# A minibinder and its variants against a NYN domain protein

We start with a 78-residue minibinder, four helices and a short strand, resting against a NYN domain-containing protein from Campylobacterales. Every structure and outcome here is a computed prediction, untested by experiment.

The target: MYSNFCYNTRLFKNIGDNLKKKVAIFVDWDNLRKDIAKLQNYSKHTNEQSIIDFQKNFDYNNSLHIIKLIEAFLENDEEIYRIFFYTAKPKNINEIPDVYKTEQDKNNYRKYEEKINNFLKEIATEPYIALRLGTIQYGNKLLPNGKLDAKQKQVDMLIGLDIAHVSYQKLADKVILFSKDSDMKPVLKVARTNGLTTIIPTLKESRHRVTYSLQLHSDLIREKSITEVLNSLKNENDLI

The starting binder: DEEDLDPDDRFLRRLFGLRDDSPRSSAYLAEALEQLERAARAAGGDPEAFSAAIRRIFREFVASGRRNPADLSAFLEQ

This is the structural model for those sequences.
């Protein structure tokens, strides 16, 4: 049954199936969210229709919108290995020192906490997502300006360890890092020296520039337009 | 600039002096990654030896003043 033709066809098909590149995706949620928010807030200062439409139609608090943005940055010859998603989970209000807070501020924080926890629950169930949670540590004293001290810890180290793991174990061919923090240079160096292609995605319209330092340590700055992202959302809305 | 912040960030900034852990820099990350490189060479392609090195380096990161064992547990359960 497996004549020379059948054998050769099976061999070429297996080679063809291996042409897709596996991409490991690393999302620094706070970095990405702030980039999006800055761009959406710029809609008040521009007549550019794409930015106005982005503010109206893209909701970075909607997990599906975030997934569609990530997918818009993929190329046709790429398949997802995993999406590592990094953020800090807010503590319950009862775990935070209750000094000098109004009842309205407490209620606003409870709403914020509920919104973030619902978002995290939803995104954690999305395909390929590996959720990584950093911490927020609260001081027990007010700062001189009357605010409670709070420190977000450990997200950049979690990103670095995961990228290093993927790179040294050769679990992917490419790294897409959703972060414009130039402190990520050492992580990109590890991926590149292990033979992985490193990609920094950005919206063409972004108001948060990719620094020269990051450009020097990445193989590609991948640009996509707001229109490309919004078209991805329109297709999903048609399925609803 | 405060007008560039999302509404939740503006609210949180009224209550909290939110900071990144400022001793965390590319130097700390680079040092940890150098340790991983040495461990990867020493492991010689042994996945278990390399995984153990990752866990050790993350524990040392926690022990260096980051006292949240939940982060280590979540990392190890991936």
């Amino acid at each position: 049954m497996y004549s020379n033709f059948c054998y050769n066809t099976r061999l070429f098909k297996n080679i063809g199936d291996n042409l897709k590149k596996k991409v490991a995706i690393f999302v620094d949620w706070d970095n990405l969210r702030k980039d999006i928010a800055k761009l959406q807030n710029y809609s008040k200062h521009t007549n550019e229709q794409s930015i106005i439409d982005f503010q109206k139609n893209f909701d970075y608090n909607n997990s599906l919108h975030i997934i569609k943005l990530i997918e818009a940055f993929l190329e046709n010859d790429e398949e997802i290995y995993r999406i590592f998603f990094y953020t800090a989970k807010p503590k319950n209000i009862n775990e935070i020192p209750d000094v000098y807070k109004t009842e309205q501020d407490k209620n606003n924080y409870r709403k914020y906490e509920e919104k973030i926890n619902n978002f995290l629950k939803e995104i954690a169930t999305e395909p390929y997502i590996a959720l990584r949670l950093g911490t927020i540590q609260y001081g027990n004293k007010l700062l001189p300006n009357g605010k409670l001290d709070a420190k977000q810890k450990q997200v950049d180290m979690l990103i670095g360890l995961d990228i290093a793991h993927v790179s040294y174990q050769k679990l992917a061919d490419k790294v897409i890092l959703f972060s414009k923090d130039s402190d990520m240079k050492p992580v990109l160096k590890v991926a590149r020296t292990n033979g992985l292609t490193t990609i920094i995605p950005t919206l063409k319209e972004s108001r948060h520039r990719v620094t020269y330092s990051l450009q020097l340590h990445s193989d590609l700055i991948r640009e996509k337009s707001i229109t490309e992202v919004l078209n991805s959302l329109k297709n999903e809305n048609d399925l609803i | 600039d405060e007008e560039d912040l999302d509404p939740d960030d503006r609210f949180l900034r009224r209550l909290f002096g939110l900071r990144d852990d400022s001793p965390r820099s590319s130097a700390y990350l680079a040092e940890a990654l150098e340790q991983l490189e040495r461990a990867a060479r020493a492991a010689g392609g042994d996945p278990e030896a390399f995984s153990a090195a990752i866990r050790r380096i993350f524990r040392e990161f926690v022990a260096s003043g980051r006292r949240n064992p939940a982060d280590l547990s979540a990392f190890l359960e991936q």

Near the binder's N terminus, Asp6 and Asp9 form salt bridges with target Arg33. Its strand runs alongside target residues 148 to 150, setting binder Phe16 among aromatic and aliphatic side chains. Its later helices cover a largely hydrophobic surface that includes target Met157, Leu161 and Tyr168.

Each round mutates the incumbent, the best design so far, and is judged against it.

## Round 1: Leu36 to Val

We change Leu36 to Val, and the design ranks better. In the binder's second helix, leucine only grazes target Leu161, Ala164 and Tyr168, while valine settles against the last two. The shorter side chain may fit more easily among its present neighbours. This variant becomes the incumbent.

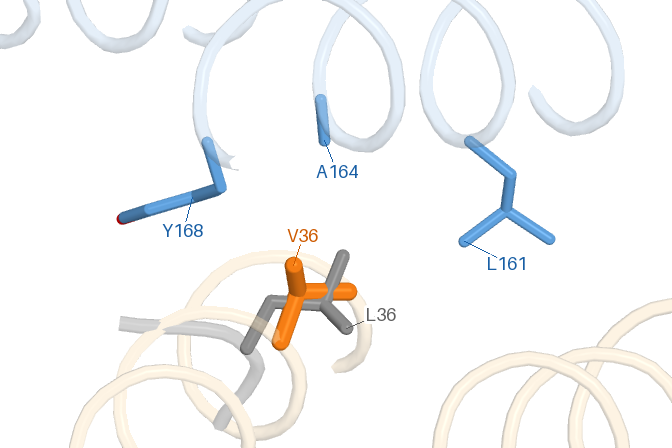
Leu36 to Val, with the old side chain gray, the new one orange, and target Leu161, Ala164 and Tyr168 blue. Dashes in these pictures mark polar contacts in a single prediction; the description keeps to bonds found in a majority of the models.

## Round 2: Ile54 to Phe

With Ile54 to Phe, predicted binding is greatly reduced. The isoleucine, in the third helix, has no lasting target contact in the incumbent, and the variant cannot be placed reliably. Perhaps the ring lacks room in these surroundings. We keep the incumbent.

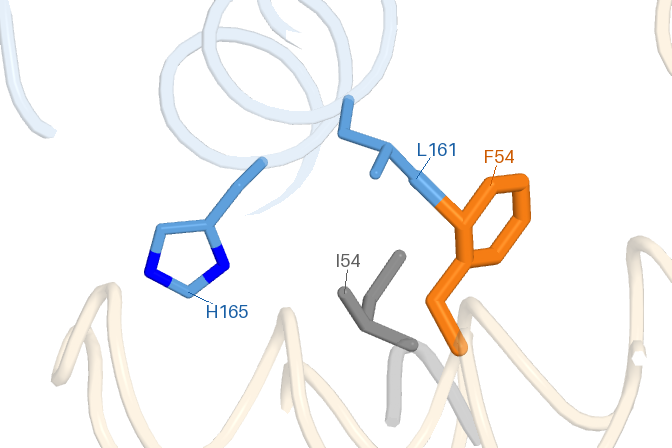
Ile54 to Phe near target Leu161 and His165.

## Round 3: Pro7 to Asp, Phe16 to Val, Phe61 to Glu

Together, Pro7 to Asp, Phe16 to Val and Phe61 to Glu rank far worse. Binder position 7 loses a glancing contact with target Tyr60. On the strand, valine retains target Tyr109 and Leu148 and adds Tyr112, but gives up Ile96, Tyr138 and Ala150. Binder Glu61 abandons target Met157, and the pose shifts. Lost hydrophobic packing is a plausible cause, though we cannot single out a mutation.

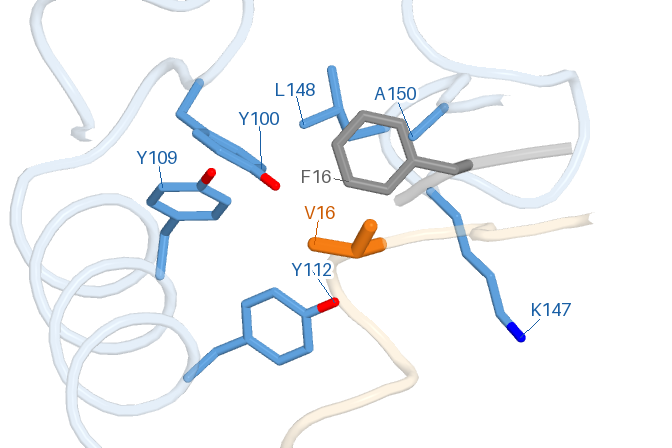
Phe16 to Val near target Tyr109, Tyr112 and Leu148, with the old binder laid onto the new pose.

## Round 4: Gln78 to Met

Gln78 to Met leaves predicted binding essentially unchanged. The binder's terminal glutamine lies against target Ala130 and hydrogen-bonds to the backbone of target Leu131. Methionine cannot make that bond and leans on target Arg132 instead. It looks like an even trade, and the incumbent stays.

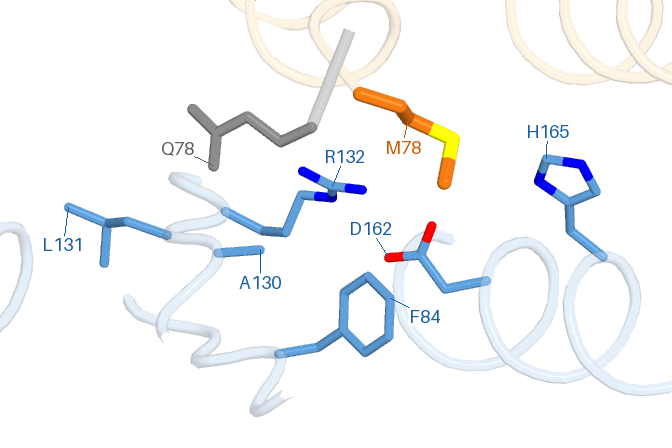
Gln78 to Met beside target Ala130, Leu131 and Arg132.

## Round 5: Leu5 to Phe, Arg14 to Lys, Leu18 to Phe

The calculation disfavors the combination of Leu5 to Phe, Arg14 to Lys and Leu18 to Phe. Binder Phe18 gains packing against target Ala150, while binder Lys14, like the arginine, only brushes target Asp105. But the pose moves, and binder positions 4 and 5 lose their backbone hydrogen bonds to target Asn41. Those losses may outweigh the new packing.

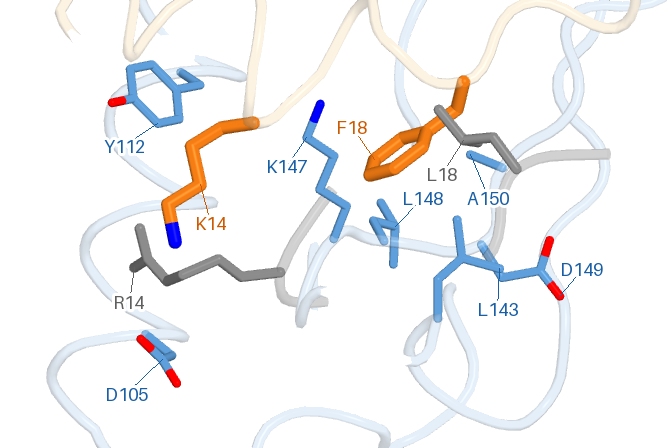
Leu18 to Phe and Arg14 to Lys near target Asp105, Lys147 and Ala150.

## Round 6: Arg66 to Lys

Arg66 to Lys ranks worse. Both side chains are positive, and neither holds a target contact from this loop. Elsewhere, hydrogen bonds to target Asn41 and Leu131 disappear and a salt bridge to target Lys153 appears. The local contacts don't explain the result.

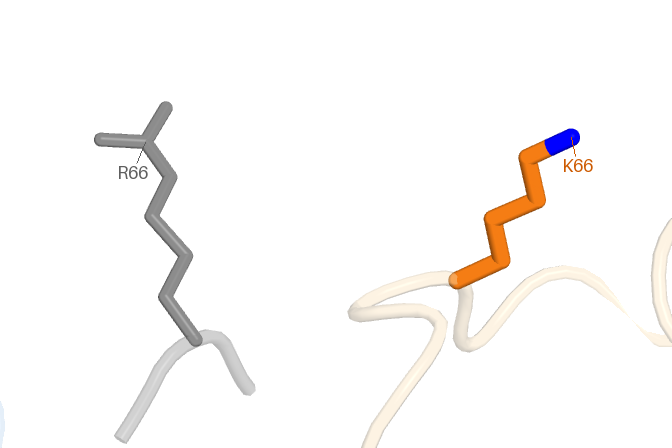
Arg66 to Lys, with the old binder laid onto the new pose and no target residue close enough to draw.

## Round 7: Asp6 to Glu, Asp9 to Lys, Arg67 to Lys

A variant carrying Asp6 to Glu, Asp9 to Lys and Arg67 to Lys is expected to be a weaker binder. The aspartates' salt bridges to target Arg33 vanish, along with a hydrogen bond to target Tyr60, and the binder shifts. Its position 67 has no steady contact either way. Lengthening one acid and reversing the other's charge probably spoils the match to the target's arginine, although neither is tested alone.

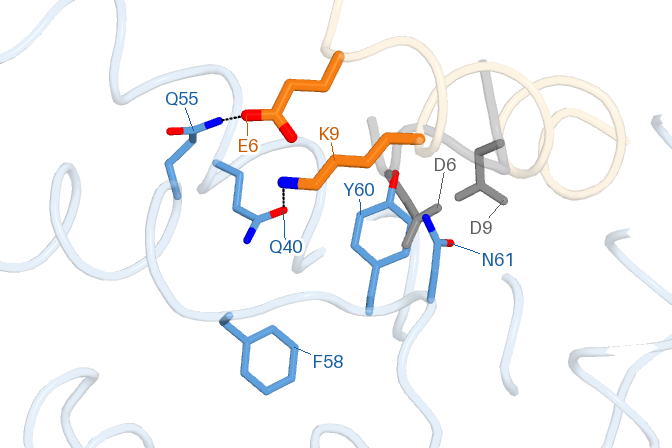
Asp9 to Lys and Asp6 to Glu near target Gln40, Gln55 and Tyr60, with the old binder laid onto the new pose.

## Round 8: Arg14 to Tyr

Arg14 to Tyr is computed to be strongly unfavorable. From the first helix, arginine only skims target Asp105 and Lys147, yet with tyrosine no dependable pose emerges. The bulky ring may be hard to accommodate; such light contacts hardly explain so large a drop.

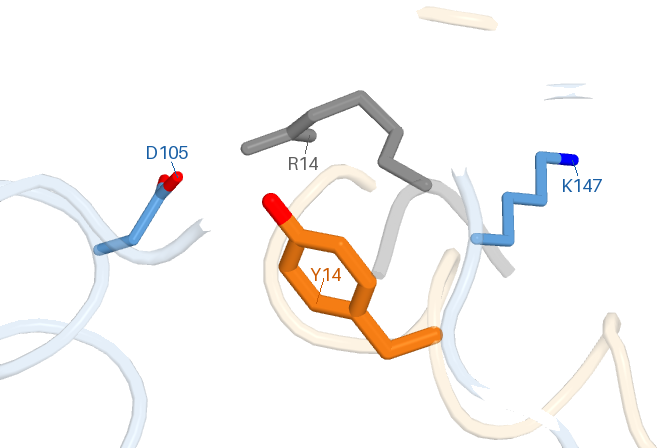
Arg14 to Tyr near target Asp105 and Lys147, with the variant laid onto the earlier pose.

## Round 9: Arg19 to Phe, Val36 to Phe, Ser51 to Leu

Next come Arg19 to Phe, Val36 to Phe and Ser51 to Leu, which rank far worse. The new pose is uncertain, so we reason from the incumbent. There, binder Arg19 pairs with target Asp149, binder Val36 fits against target Ala164 and Tyr168, and binder Ser51 grazes target His165. Removing a salt bridge and crowding the helices could both contribute.

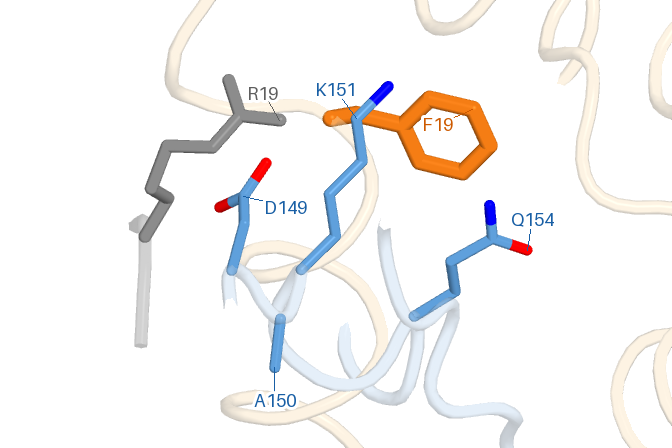
Arg19 to Phe near target Asp149, Ala150 and Lys151, with the variant laid onto the earlier pose.

## Round 10: Gly17 to Arg

Changing Gly17 to Arg sharply reduces predicted binding. The glycine's backbone hydrogen-bonds to those of target Leu148 and Ala150, pairing the strands, whereas the variant finds no convincing placement. Glycine has no side chain and unusual backbone freedom, and this close approach may need either property.

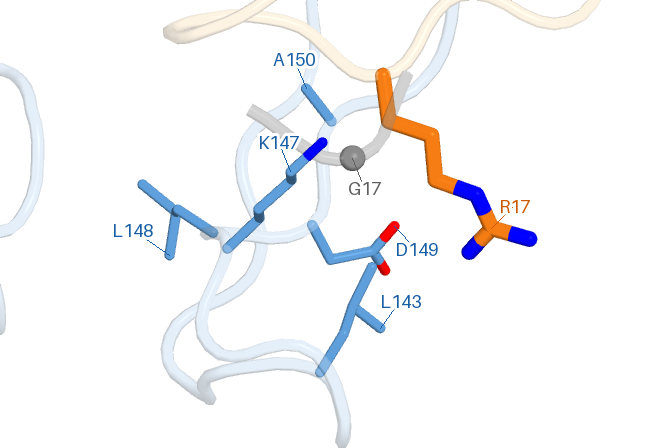
Gly17 to Arg near target Leu148, Asp149 and Ala150, with the variant laid onto the earlier pose.

## Round 11: Arg19 to Asp

Arg19 to Asp is heavily disfavored by the calculation. Just past the binder's strand, arginine makes a salt bridge to target Asp149 and backbone hydrogen bonds to target Ala150 and Gln152. Aspartate holds none of these. Putting an acid opposite an acid likely pushes the loop away.

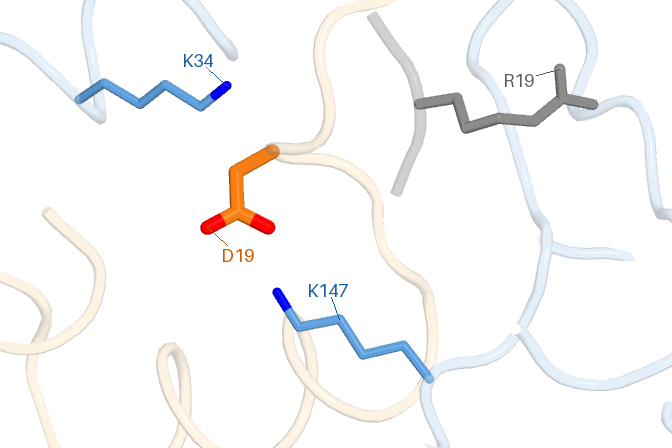
Arg19 to Asp with target Lys34 and Lys147, the old binder laid onto the new pose.

## Round 12: Asp8 to Thr, Leu33 to Lys, Phe58 to Leu

With Asp8 to Thr, Leu33 to Lys and Phe58 to Leu, we expect a much weaker binder. In the incumbent, Asp8 pairs with target Lys115, Leu33 nestles against target Gly160, Pro186, Val187 and Val190, and Phe58 meets target Leu158 and Leu161. The variant has no trustworthy pose. Burying lysine in a nonpolar patch is a natural suspect, but the effects cannot be separated.

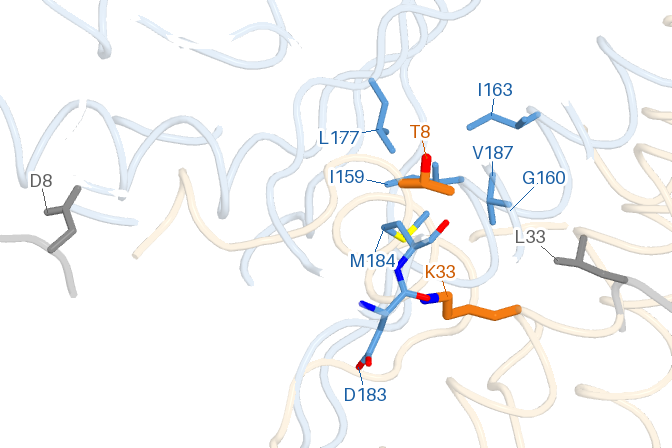
Leu33 to Lys and Asp8 to Thr with target Gly160, Asp183 and Val187, the variant laid onto the earlier pose.

## Round 13: Tyr28 to Ile

Tyr28 to Ile ranks far worse. This second-helix tyrosine only lightly touches target Met157, yet the variant cannot be docked with confidence. The contacts leave this unexplained; the ring might support the binder's own fold.

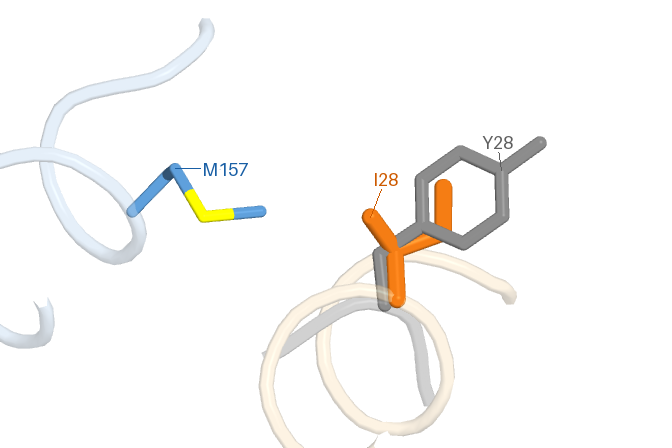
Tyr28 to Ile beside target Met157.

## Round 14: Arg67 to Leu

With Arg67 to Leu, predicted binding is greatly improved. Arginine has no stable hold on the target from this loop, while leucine lies against target Met157 and Leu158. Neighbouring binder Asn68 gains backbone hydrogen bonding to target Thr135, though some packing is lost elsewhere. A nonpolar side chain apparently anchors the loop on this hydrophobic surface. We carry Leu67 forward alongside Val36.

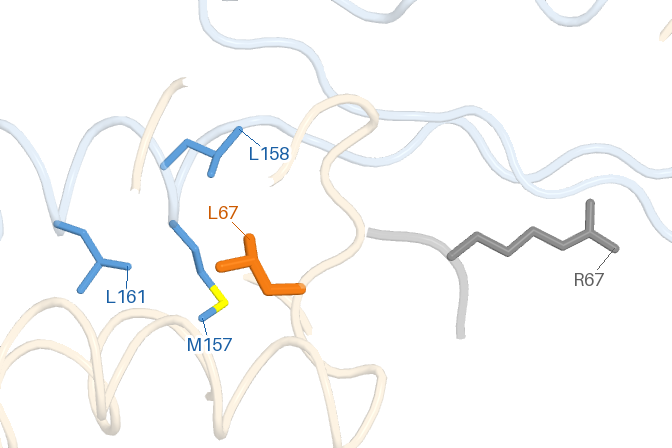
Arg67 to Leu near target Met157, Leu158 and Leu161, with the old binder laid onto the new pose.

## Round 15: Val36 to Leu, Ile54 to Phe, Phe58 to Val

Val36 to Leu, Ile54 to Phe and Phe58 to Val are computed to be favorable together, and all enter the incumbent. Binder Phe54 presses against target Leu161 and His165, where isoleucine only grazed the histidine. Binder positions 36 and 58 loosen to light contact.

Recall that Phe54 alone ranked far worse. Shrinking position 58, one helical turn away, may make room for the ring, but binder positions 36 and 67 also differ now.

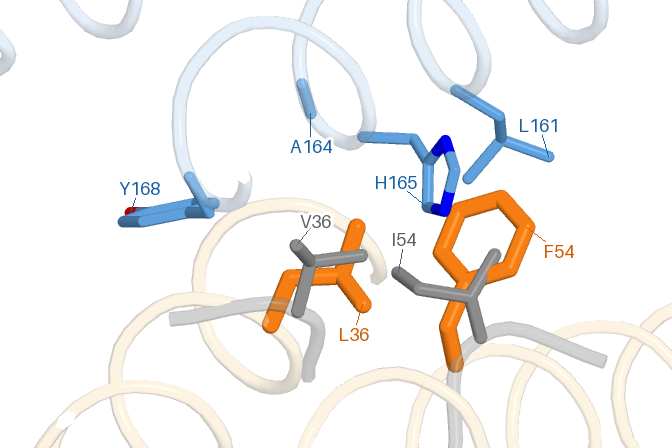
Val36 to Leu and Ile54 to Phe near target Leu161, Ala164, His165 and Tyr168.

## Round 16: Arg14 to Ser

Arg14 to Ser ranks about the same. In this incumbent the arginine forms a salt bridge with target Asp105, while serine merely brushes target Lys147. The bridge therefore seems dispensable, suggesting that tyrosine's earlier trouble came from its ring. We keep arginine.

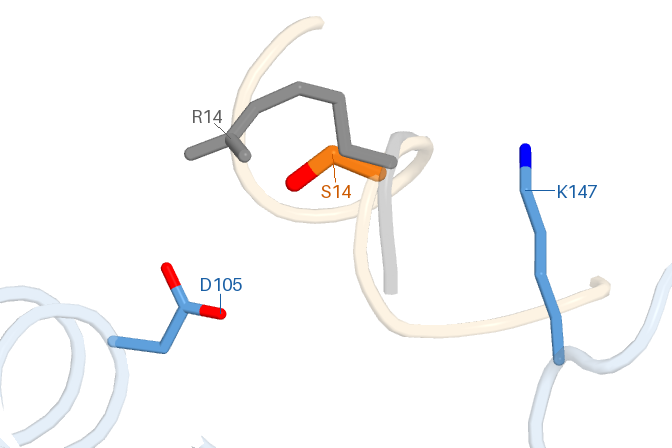
Arg14 to Ser near target Asp105 and Lys147.

## Round 17: Asn68 to His

For Asn68 to His, the calculation shows no clear preference. The loop's backbone hydrogen bond to target Thr135 survives and histidine adds packing against target Lys153, while binder Gln78 leaves target His165. These changes may cancel, and asparagine stays.

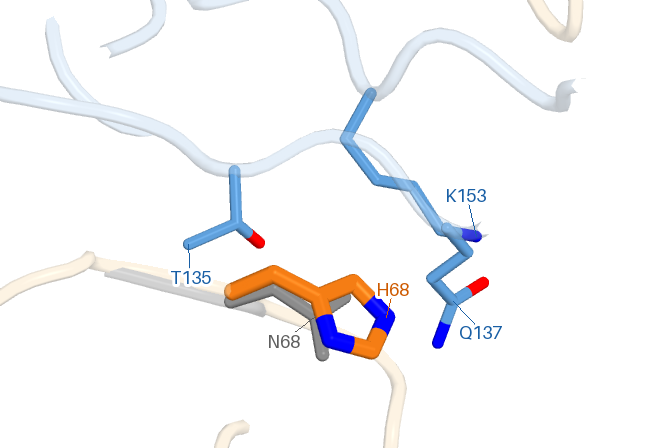
Asn68 to His near target Thr135, Gln137 and Lys153.

## Round 18: Leu5 to Lys

Leu5 to Lys is expected to give a weaker binder. Leucine's backbone hydrogen-bonds to target Asn41; lysine instead lies against target Gln55 in a shifted pose. Binder Asp6 also loses target Arg33 and Tyr60. New contacts elsewhere apparently fail to compensate, so the incumbent stands.

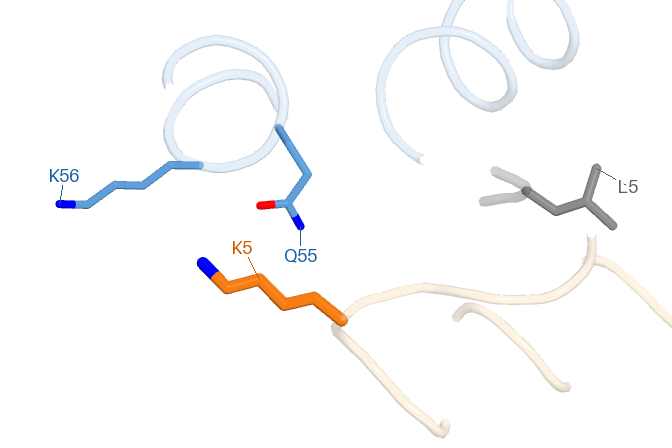
Leu5 to Lys near target Gln55 and Lys56, with the old binder laid onto the new pose.

## The resulting design

The best overall is the round 15 design, which ranks far better than the start. It carries Ile54 to Phe, Phe58 to Val and Arg67 to Leu, with position 36 back at leucine.

Its sequence: DEEDLDPDDRFLRRLFGLRDDSPRSSAYLAEALEQLERAARAAGGDPEAFSAAFRRIVREFVASGRLNPADLSAFLEQ

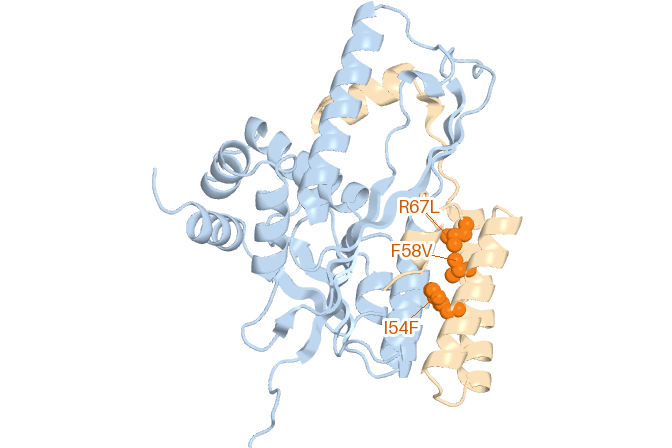
The final complex, with the target pale blue, the binder pale orange, and side chains that differ from the start as orange spheres.

## What this target wants

The predictions favor nonpolar cover for target Met157, Leu158 and Leu161. Leucine at binder position 67 is the clearest case, accompanied in the model by Phe61 and Phe75, with Leu33 on the adjoining patch. Size seems to depend on context: binder Phe54 is favored in the company of Val58, Leu36 and Leu67.

Along the target's strand, they favor binder Gly17 for backbone pairing, Arg19 opposite target Asp149, and probably a large aromatic at binder position 16. Near the binder's N terminus, they favor keeping Leu5 and, on evidence from combined mutations, Asp6 and Asp9 facing target Arg33.

Binder positions 14, 68 and 78 tolerate serine, histidine and methionine, respectively. The calculations argue against arginine at 17, aspartate at 19 and probably charges at 33 or 61. They also disfavor Tyr14, Ile28 and Lys66 in the binder, so a position with little target contact is not automatically free to change.